Interviewer: The target is small ribosomal subunit protein bS20, from unclassified Elusimicrobiota.

Target sequence: MAKLKTGRHTGSLKQARKSKRQQKFNRNVKFNIRVAIKTLRKAVTDKNTEAIKKALSEAVSKIDKAAKHNIFHPNASNRKKSQMMRLASGASK

Starting nanobody, numbered sequentially along the chain: QVQLQESGGGLVQPGGSLTLSCAASGYDPRISMEGWFRQAPGKENEGVAAIEVREGDATYADSVKGRFTISRDNAKDTVYLRMNSLKPEDTAIYYCASLNDDDDFDGDDDYWGQGTQVTVSS

Backbone model:
Amino acid sequence: MAKLKTGRHTGSLKQARKSKRQQKFNRNVKFNIRVAIKTLRKAVTDKNTEAIKKALSEAVSKIDKAAKHNIFHPNASNRKKSQMMRLASGASK
Amino acid sequence: QVQLQESGGGLVQPGGSLTLSCAASGYDPRISMEGWFRQAPGKENEGVAAIEVREGDATYADSVKGRFTISRDNAKDTVYLRMNSLKPEDTAIYYCASLNDDDDFDGDDDYWGQGTQVTVSS
Repeated sequence: MAKLKTGRHTGSLKQARKSKRQQKFNRNVKFNIRVAIKTLRKAVTDKNTEAIKKALSEAVSKIDKAAKHNIFHPNASNRKKSQMMRLASGASK
Repeated sequence: QVQLQESGGGLVQPGGSLTLSCAASGYDPRISMEGWFRQAPGKENEGVAAIEVREGDATYADSVKGRFTISRDNAKDTVYLRMNSLKPEDTAIYYCASLNDDDDFDGDDDYWGQGTQVTVSS
């Protein structure tokens, strides 16, 4: 059953376009974080200390960007950074 | 689950073109995005392009906008990266990735390929 359009939809069209642009931005930010996490995991596997330090710094920076843009809740960002620090130290498997 | 296989890398001269392919086998209904990232020697991994599986919306790194195009053939579960106007700084190992849209990702739930080498040199 198709819903009949109501007058409430005029604001919805503008909001839908804005939401889509924000969705693309959020997607790009999250994608770059996942790339940074993979980079860190590879550096840890390779036991490359210089690469680990660099990859950790980049991962933290990108996670902070997500928090700044309200893509992650501050608690989620803090948990994710703690995960990255554990990976960098070699304590996590 | 899902296995990814990249192909299409190689040696090309500056200004040249290549098309990378990423064939997926297996199934995971949580996958909502597919994309490419690259690792250049001595540099950080860089996200290059991503495409939404269902809607086909694409995003690109600023470094490749206007030169690279990502596309998906849903019937073949294959993602393509068409790379035009290649430059020496595009030299890297290119990896494809299949990602869910889960905010609790930790890198273990994503699928990543083994990589394909692209070298741009005269």

Designer: All structures and binding outcomes here are computed, not measured.

Interviewer: The first design changes the binder's glycine 35 to arginine, phenylalanine 105 to leucine and glycine 107 to serine. Does it bind less well than our reference, the starting nanobody?

Designer: Yes, less well, by prediction. Phe105, in the binder's CDR3 loop, originally rests against target Ile33, Arg34, Ile37 and Phe72. Leucine may fill that patch poorly, but the variant has no reliable pose, and any of the mutations could be responsible.

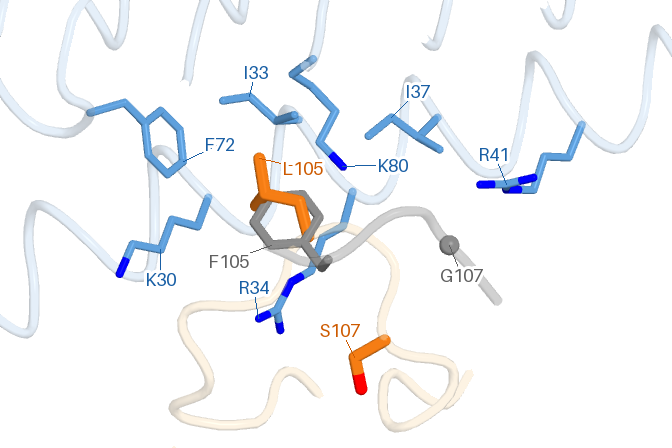
Phenylalanine 105 to leucine and glycine 107 to serine near target Arg34, Ile37 and Phe72, with old side chains gray, new ones orange and target residues blue. The close-ups each come from a single predicted structure, whose polar contacts are dashed; the text follows the consensus of the predictions, so the two can differ.

Interviewer: Is aspartate 106 to asparagine something I'd regret ordering?

Designer: Not really; predicted binding is about the same. Binder Asp106 has a backbone hydrogen bond with target Arg41, which may not need the charge, though the variant's placement is uncertain. A tie leaves the reference as it is.

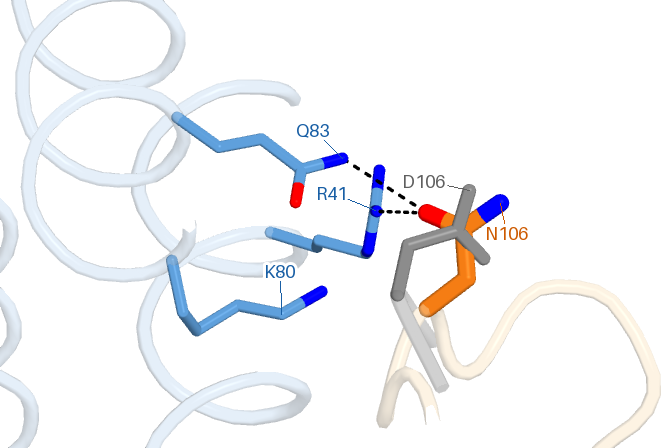
Aspartate 106 to asparagine, with target Arg41, Lys80 and Gln83.

Interviewer: Would serine 32 to aspartate, glutamate 52 to aspartate and leucine 99 to alanine compromise the binder's hold?

Designer: Yes, the prediction is a looser hold. In the reference, binder Glu52 pairs with target Arg27, and Leu99 lies against target Phe31 and Arg34. Alanine might leave a hollow there, but no dependable structure emerges to check that.

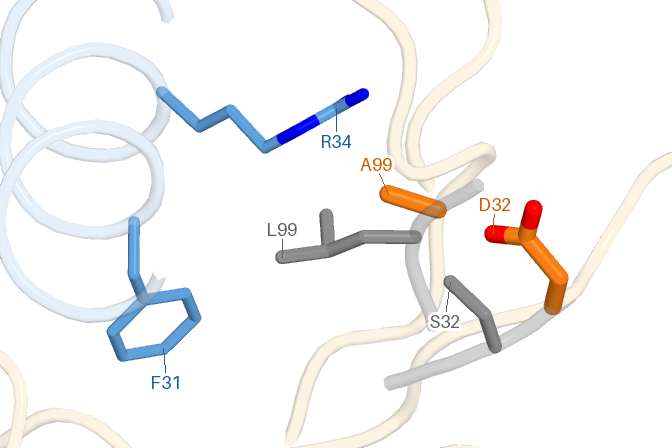
Leucine 99 to alanine and serine 32 to aspartate, with target Phe31 and Arg34.

Interviewer: With methionine 33 to tryptophan, would you call the binder stronger or weaker?

Designer: Neither; it is modelled as comparable. This CDR1 residue goes from grazing target Arg27 to packing against it, without evident benefit.

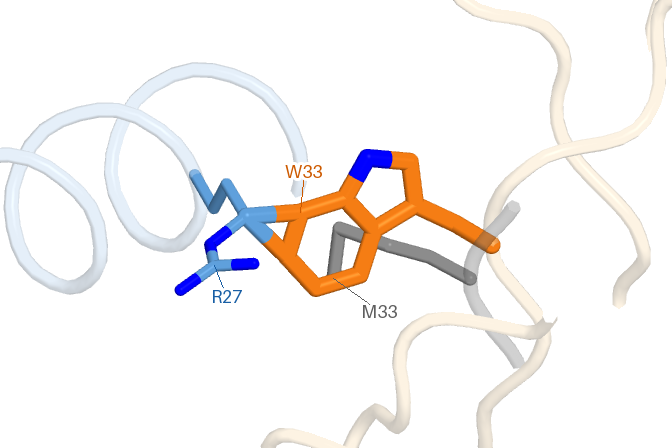
Methionine 33 to tryptophan beside target Arg27.

Interviewer: Does the aspartate 101 to lysine variant bind less well than the reference?

Designer: No, about as well, by prediction. A faint contact with target Arg34 disappears, as does binder Phe105's backbone hydrogen bond with target Lys80. Neither seems essential here.

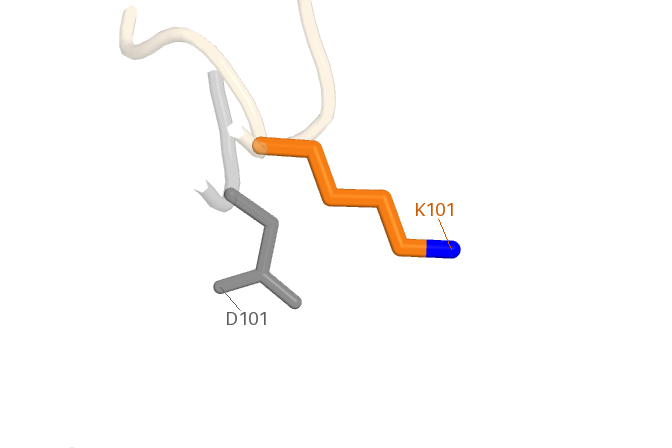
Aspartate 101 to lysine, with the old binder laid onto the new pose.

Interviewer: Would I regret ordering alanine 58 to serine?

Designer: Not really; expected binding is unchanged. Alanine only brushes target Lys24, and serine brushes both that residue and Arg27, so the added hydroxyl appears to find no firm partner.

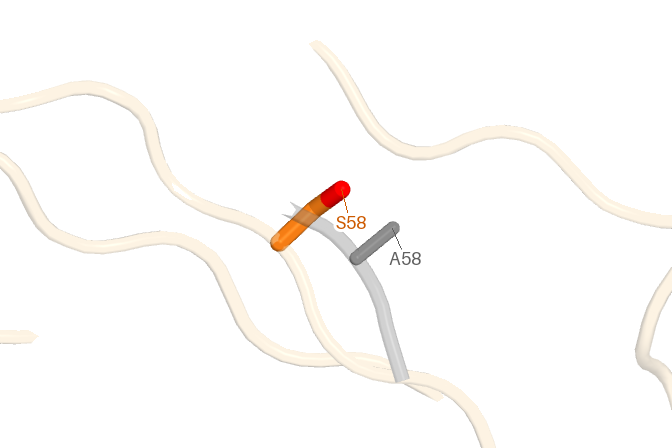
Alanine 58 to serine in the binder.

Interviewer: Is aspartate 110 to leucine likely to loosen the hold?

Designer: Yes, that is the prediction. Binder Asp110 forms a salt bridge with target Arg34, which leucine cannot do. The variant has no trustworthy pose, but losing that charge pair is a plausible cause.

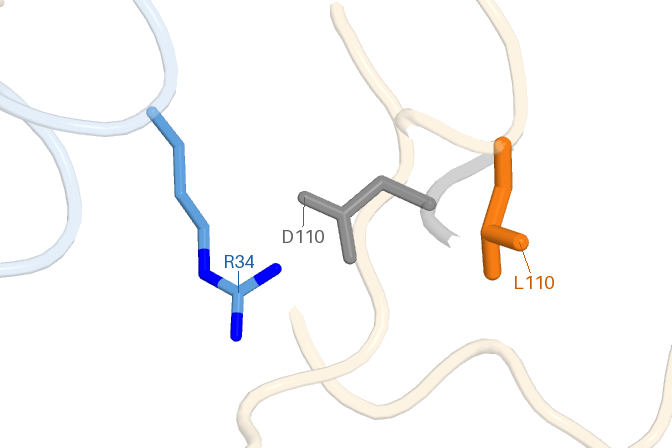
Aspartate 110 to leucine beside target Arg34.

Interviewer: And aspartate 108 to methionine: stronger or weaker?

Designer: Neither, as computed. This also removes a salt bridge, with target Arg41, and leaves the pose uncertain. I infer that this pairing matters less than the one with target Arg34.

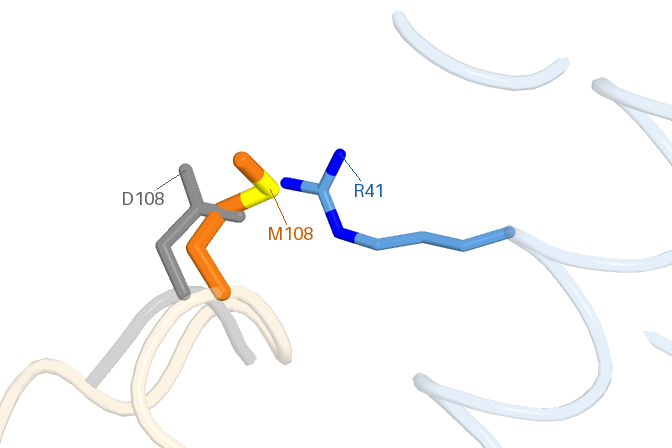
Aspartate 108 to methionine beside target Arg41.

Interviewer: Take glutamate 52 to tyrosine, alanine 58 to tyrosine and phenylalanine 105 to tyrosine. Does that design bind less well?

Designer: No, it is predicted to do about as well. Binder Tyr52 trades the salt bridge with target Arg27 for a hydrogen bond to its backbone, Tyr58 only skims target Lys24, and Tyr105 keeps just the packing against target Arg34. Binder Glu55 now pairs with target Arg27 and Met33 meets target Phe31, perhaps compensating.

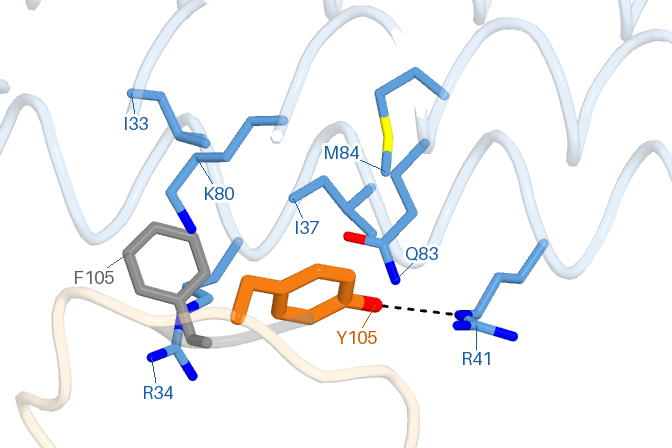
Phenylalanine 105 to tyrosine, with target Ile33, Arg34, Ile37 and Lys80.

Interviewer: Would I regret aspartate 106 to glycine, aspartate 108 to tyrosine and aspartate 110 to glutamate?

Designer: Probably; modelled binding gets worse. These aspartates engage target Arg41 and Arg34, and the variant cannot be placed reliably. Binder positions 106 and 108 tolerate other single mutations, so I suspect glutamate's extra length at 110, though nothing isolates it.

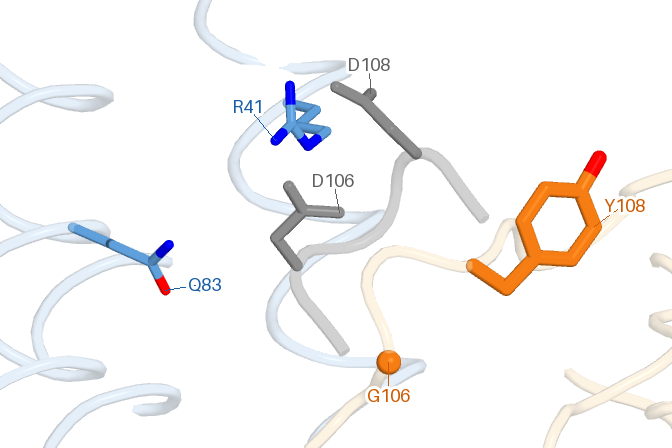
Aspartate 106 to glycine and aspartate 108 to tyrosine, laid onto the reference pose near target Arg41 and Gln83.

Interviewer: Would methionine 33 to arginine, leucine 99 to lysine and aspartate 104 to isoleucine compromise the hold?

Designer: Yes, it is expected to weaken. The original residues lie by target Arg27, Arg34 and Lys80, respectively, and each mutation makes the binder more positive. Repulsion is a reasonable guess, with no settled pose to support it.

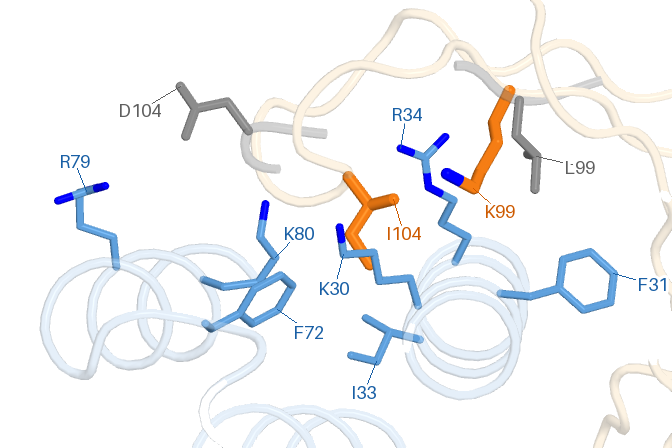
Aspartate 104 to isoleucine and leucine 99 to lysine, laid onto the reference pose near target Phe31, Arg34 and Lys80.

Interviewer: Is the binder stronger or weaker with leucine 99 to alanine, asparagine 100 to aspartate and phenylalanine 105 to isoleucine?

Designer: Weaker, by prediction. All three original residues touch target Arg34, Asn100 through hydrogen bonds. Shrinking the hydrophobic side chains around it may cost packing, but the new arrangement is unresolved.

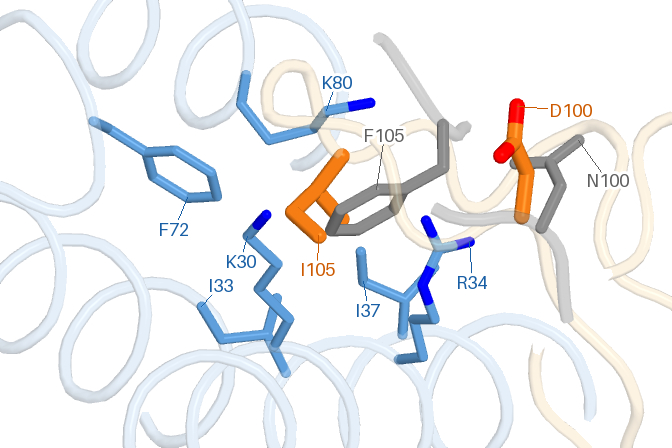
Phenylalanine 105 to isoleucine and asparagine 100 to aspartate, with target Ile33, Arg34 and Phe72.

Interviewer: Does threonine 59 to tryptophan bind less well?

Designer: No, computed binding is similar. Packing at this CDR2 position shifts from target Lys24 to Asn28, apparently an even trade. The starting nanobody is still the reference.

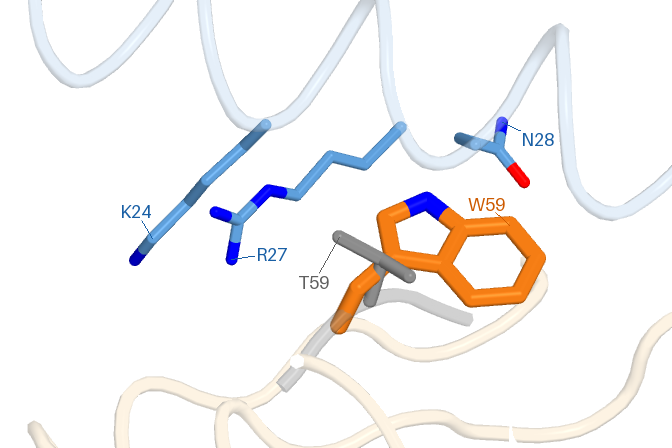
Threonine 59 to tryptophan, with target Lys24, Arg27 and Asn28.

Interviewer: Would I regret ordering alanine 58 to threonine, leucine 99 to tyrosine and glycine 107 to proline?

Designer: No, predicted binding improves, and this becomes the reference. Binder Thr58 gains a backbone hydrogen bond with target Lys24, while Tyr99 keeps leucine's contacts with target Phe31 and Arg34. Where glycine hardly reached, Pro107 sits against target Ile37 and makes a backbone hydrogen bond with Arg41.

Binder Asp101 and Asp104 also gain salt bridges with target Arg27 and Arg79, though some other contacts go. Proline may steady the loop, but the credit belongs to the whole set.

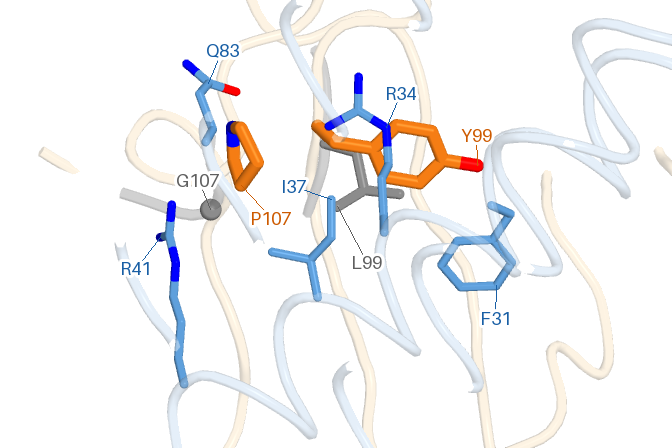
Glycine 107 to proline and leucine 99 to tyrosine, with target Phe31, Arg34, Ile37 and Arg41.

Interviewer: Would alanine 97 to tryptophan compromise that reference's hold?

Designer: Yes, the modelled hold weakens. Alanine scarcely reaches target Phe31, whereas tryptophan presses on Phe31, Arg34 and Val35. However, binder framework residues Phe37 and Asn45 lose their packing on target Val35, and Glu44 loses its salt bridge with target Lys62. Despite new contacts elsewhere, the bulk seems to shift the framework unfavorably.

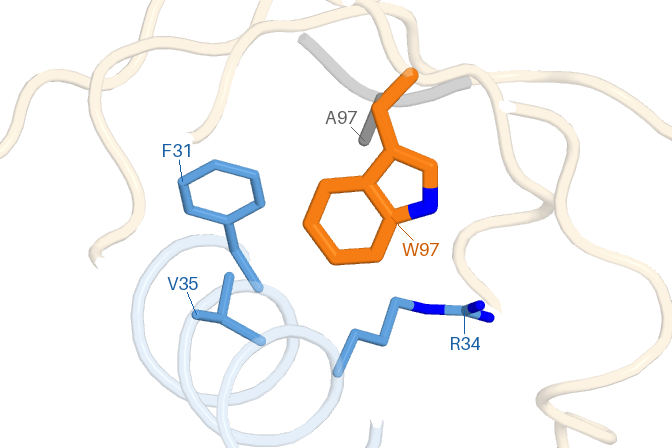
Alanine 97 to tryptophan, with target Phe31, Arg34 and Val35.

Interviewer: Would phenylalanine 105 to methionine make a stronger or weaker binder?

Designer: Stronger, as predicted, so it is carried forward. Methionine keeps target Ile33, Arg34 and Phe72, adds Lys30, and lets go of Ile37 and Lys80. Nearby contacts rearrange, with binder Asp102 gaining a salt bridge to target Arg34 and Asp104 losing its own to target Arg79. A flexible hydrophobic chain may let the loop settle differently.

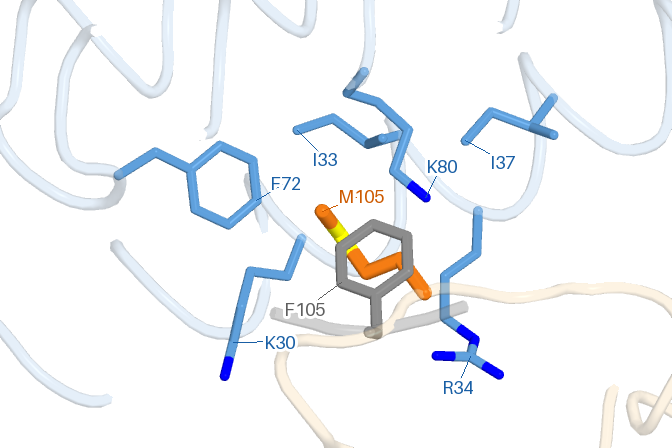
Phenylalanine 105 to methionine, with target Lys30, Ile33, Arg34 and Phe72.

Interviewer: Does the asparagine 100 to lysine variant bind less well?

Designer: No, it is predicted to bind better and becomes the reference. Both residues make a backbone hydrogen bond with target Arg34, so their own contacts don't explain the gain. It may be indirect: binder Met105 now reaches target Ile37 and Lys80, and Pro107 gains a backbone hydrogen bond with target Lys38.

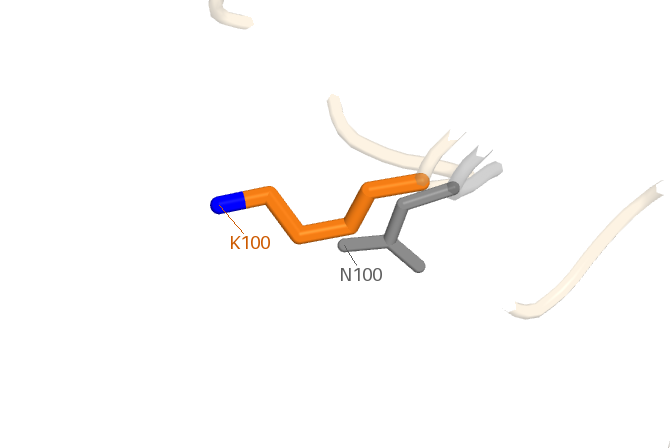
Asparagine 100 to lysine in the binder.

Interviewer: Would I regret the reversal, methionine 105 to phenylalanine?

Designer: Not really; expected binding is about the same, and the reference keeps methionine. Both side chains cover the same target patch. Methionine's earlier advantage may therefore depend on the surrounding loop.

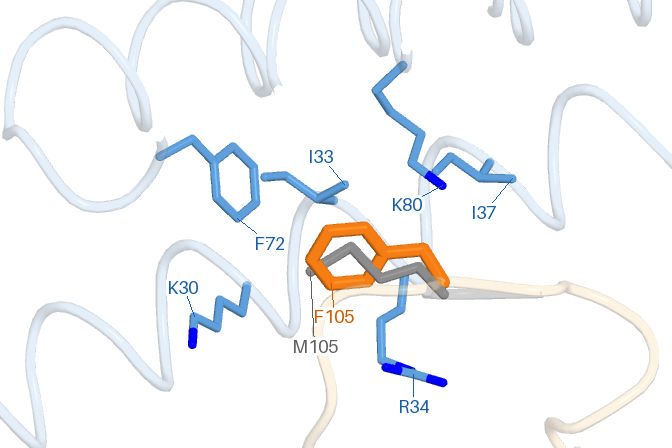
Methionine 105 to phenylalanine, with target Ile33, Ile37, Phe72 and Lys80.

Interviewer: Would isoleucine 31 to proline, glutamate 52 to aspartate and aspartate 106 to asparagine compromise the hold?

Designer: Unlikely; the predicted hold tightens, and all three are kept. Binder Asp52 retains the salt bridge with target Arg27 and adds packing against it, while binder positions 31 and 106 have no steady contact before or after. Binder Thr59 and Tyr60 gain hydrogen bonds with target Asn28, as Thr58 and Pro107 lose theirs with target Lys24 and Lys38.

The shorter acid may draw CDR2 closer. It also appears in an earlier design predicted to be weaker, though, so its own contribution is unknown.

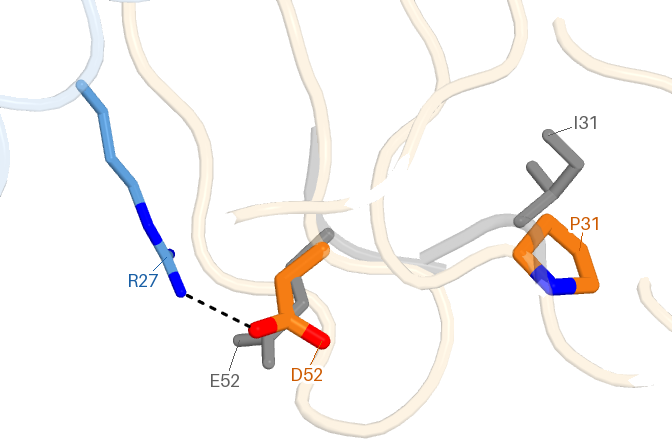
Glutamate 52 to aspartate and isoleucine 31 to proline, with target Arg27.

Interviewer: Which design comes out best overall?

Designer: That last one, which is predicted to bind far better than the start and has a confidently modelled interface. It carries Pro31, Asp52, Thr58, Tyr99, Lys100, Met105, Asn106 and Pro107.

Its sequence: QVQLQESGGGLVQPGGSLTLSCAASGYDPRPSMEGWFRQAPGKENEGVAAIDVREGDTTYADSVKGRFTISRDNAKDTVYLRMNSLKPEDTAIYYCASYKDDDDMNPDDDYWGQGTQVTVSS

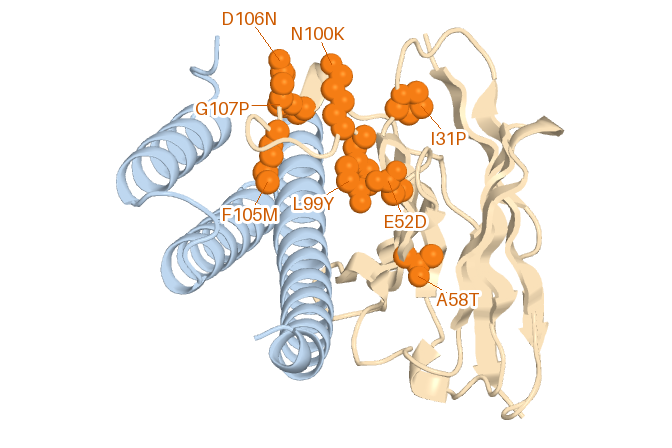
The final complex, with the target pale blue, the binder pale orange and side chains that differ from the start as orange spheres.

Interviewer: So what does this target want from a binder?

Designer: The predictions favor acidic side chains around a hydrophobic center, matching a helical surface rich in arginine and lysine. Binder Asp102 and Asp110 pair with target Arg34, Asp52 and Asp101 with target Arg27, and Asp103 with target Lys30. Asp110 has the best case for being kept, since both designs replacing it fare worse. Binder positions 101, 106 and 108 are more forgiving in the starting nanobody.

In the center, they favor leucine or tyrosine at binder position 99 against target Phe31, and methionine or phenylalanine at 105 against target Ile33 and Phe72. Binder Pro107, against target Ile37, is favored as part of a set, and Lys100 on its own. The binder's framework contributes too, with Phe37 and Trp112 covering target Val35 and Lys38.

They disfavor tryptophan at binder position 97 and, on evidence from combined mutations only, alanine or lysine at 99. Tryptophan at 33 or 59 brings no predicted gain, so a larger side chain is not enough by itself.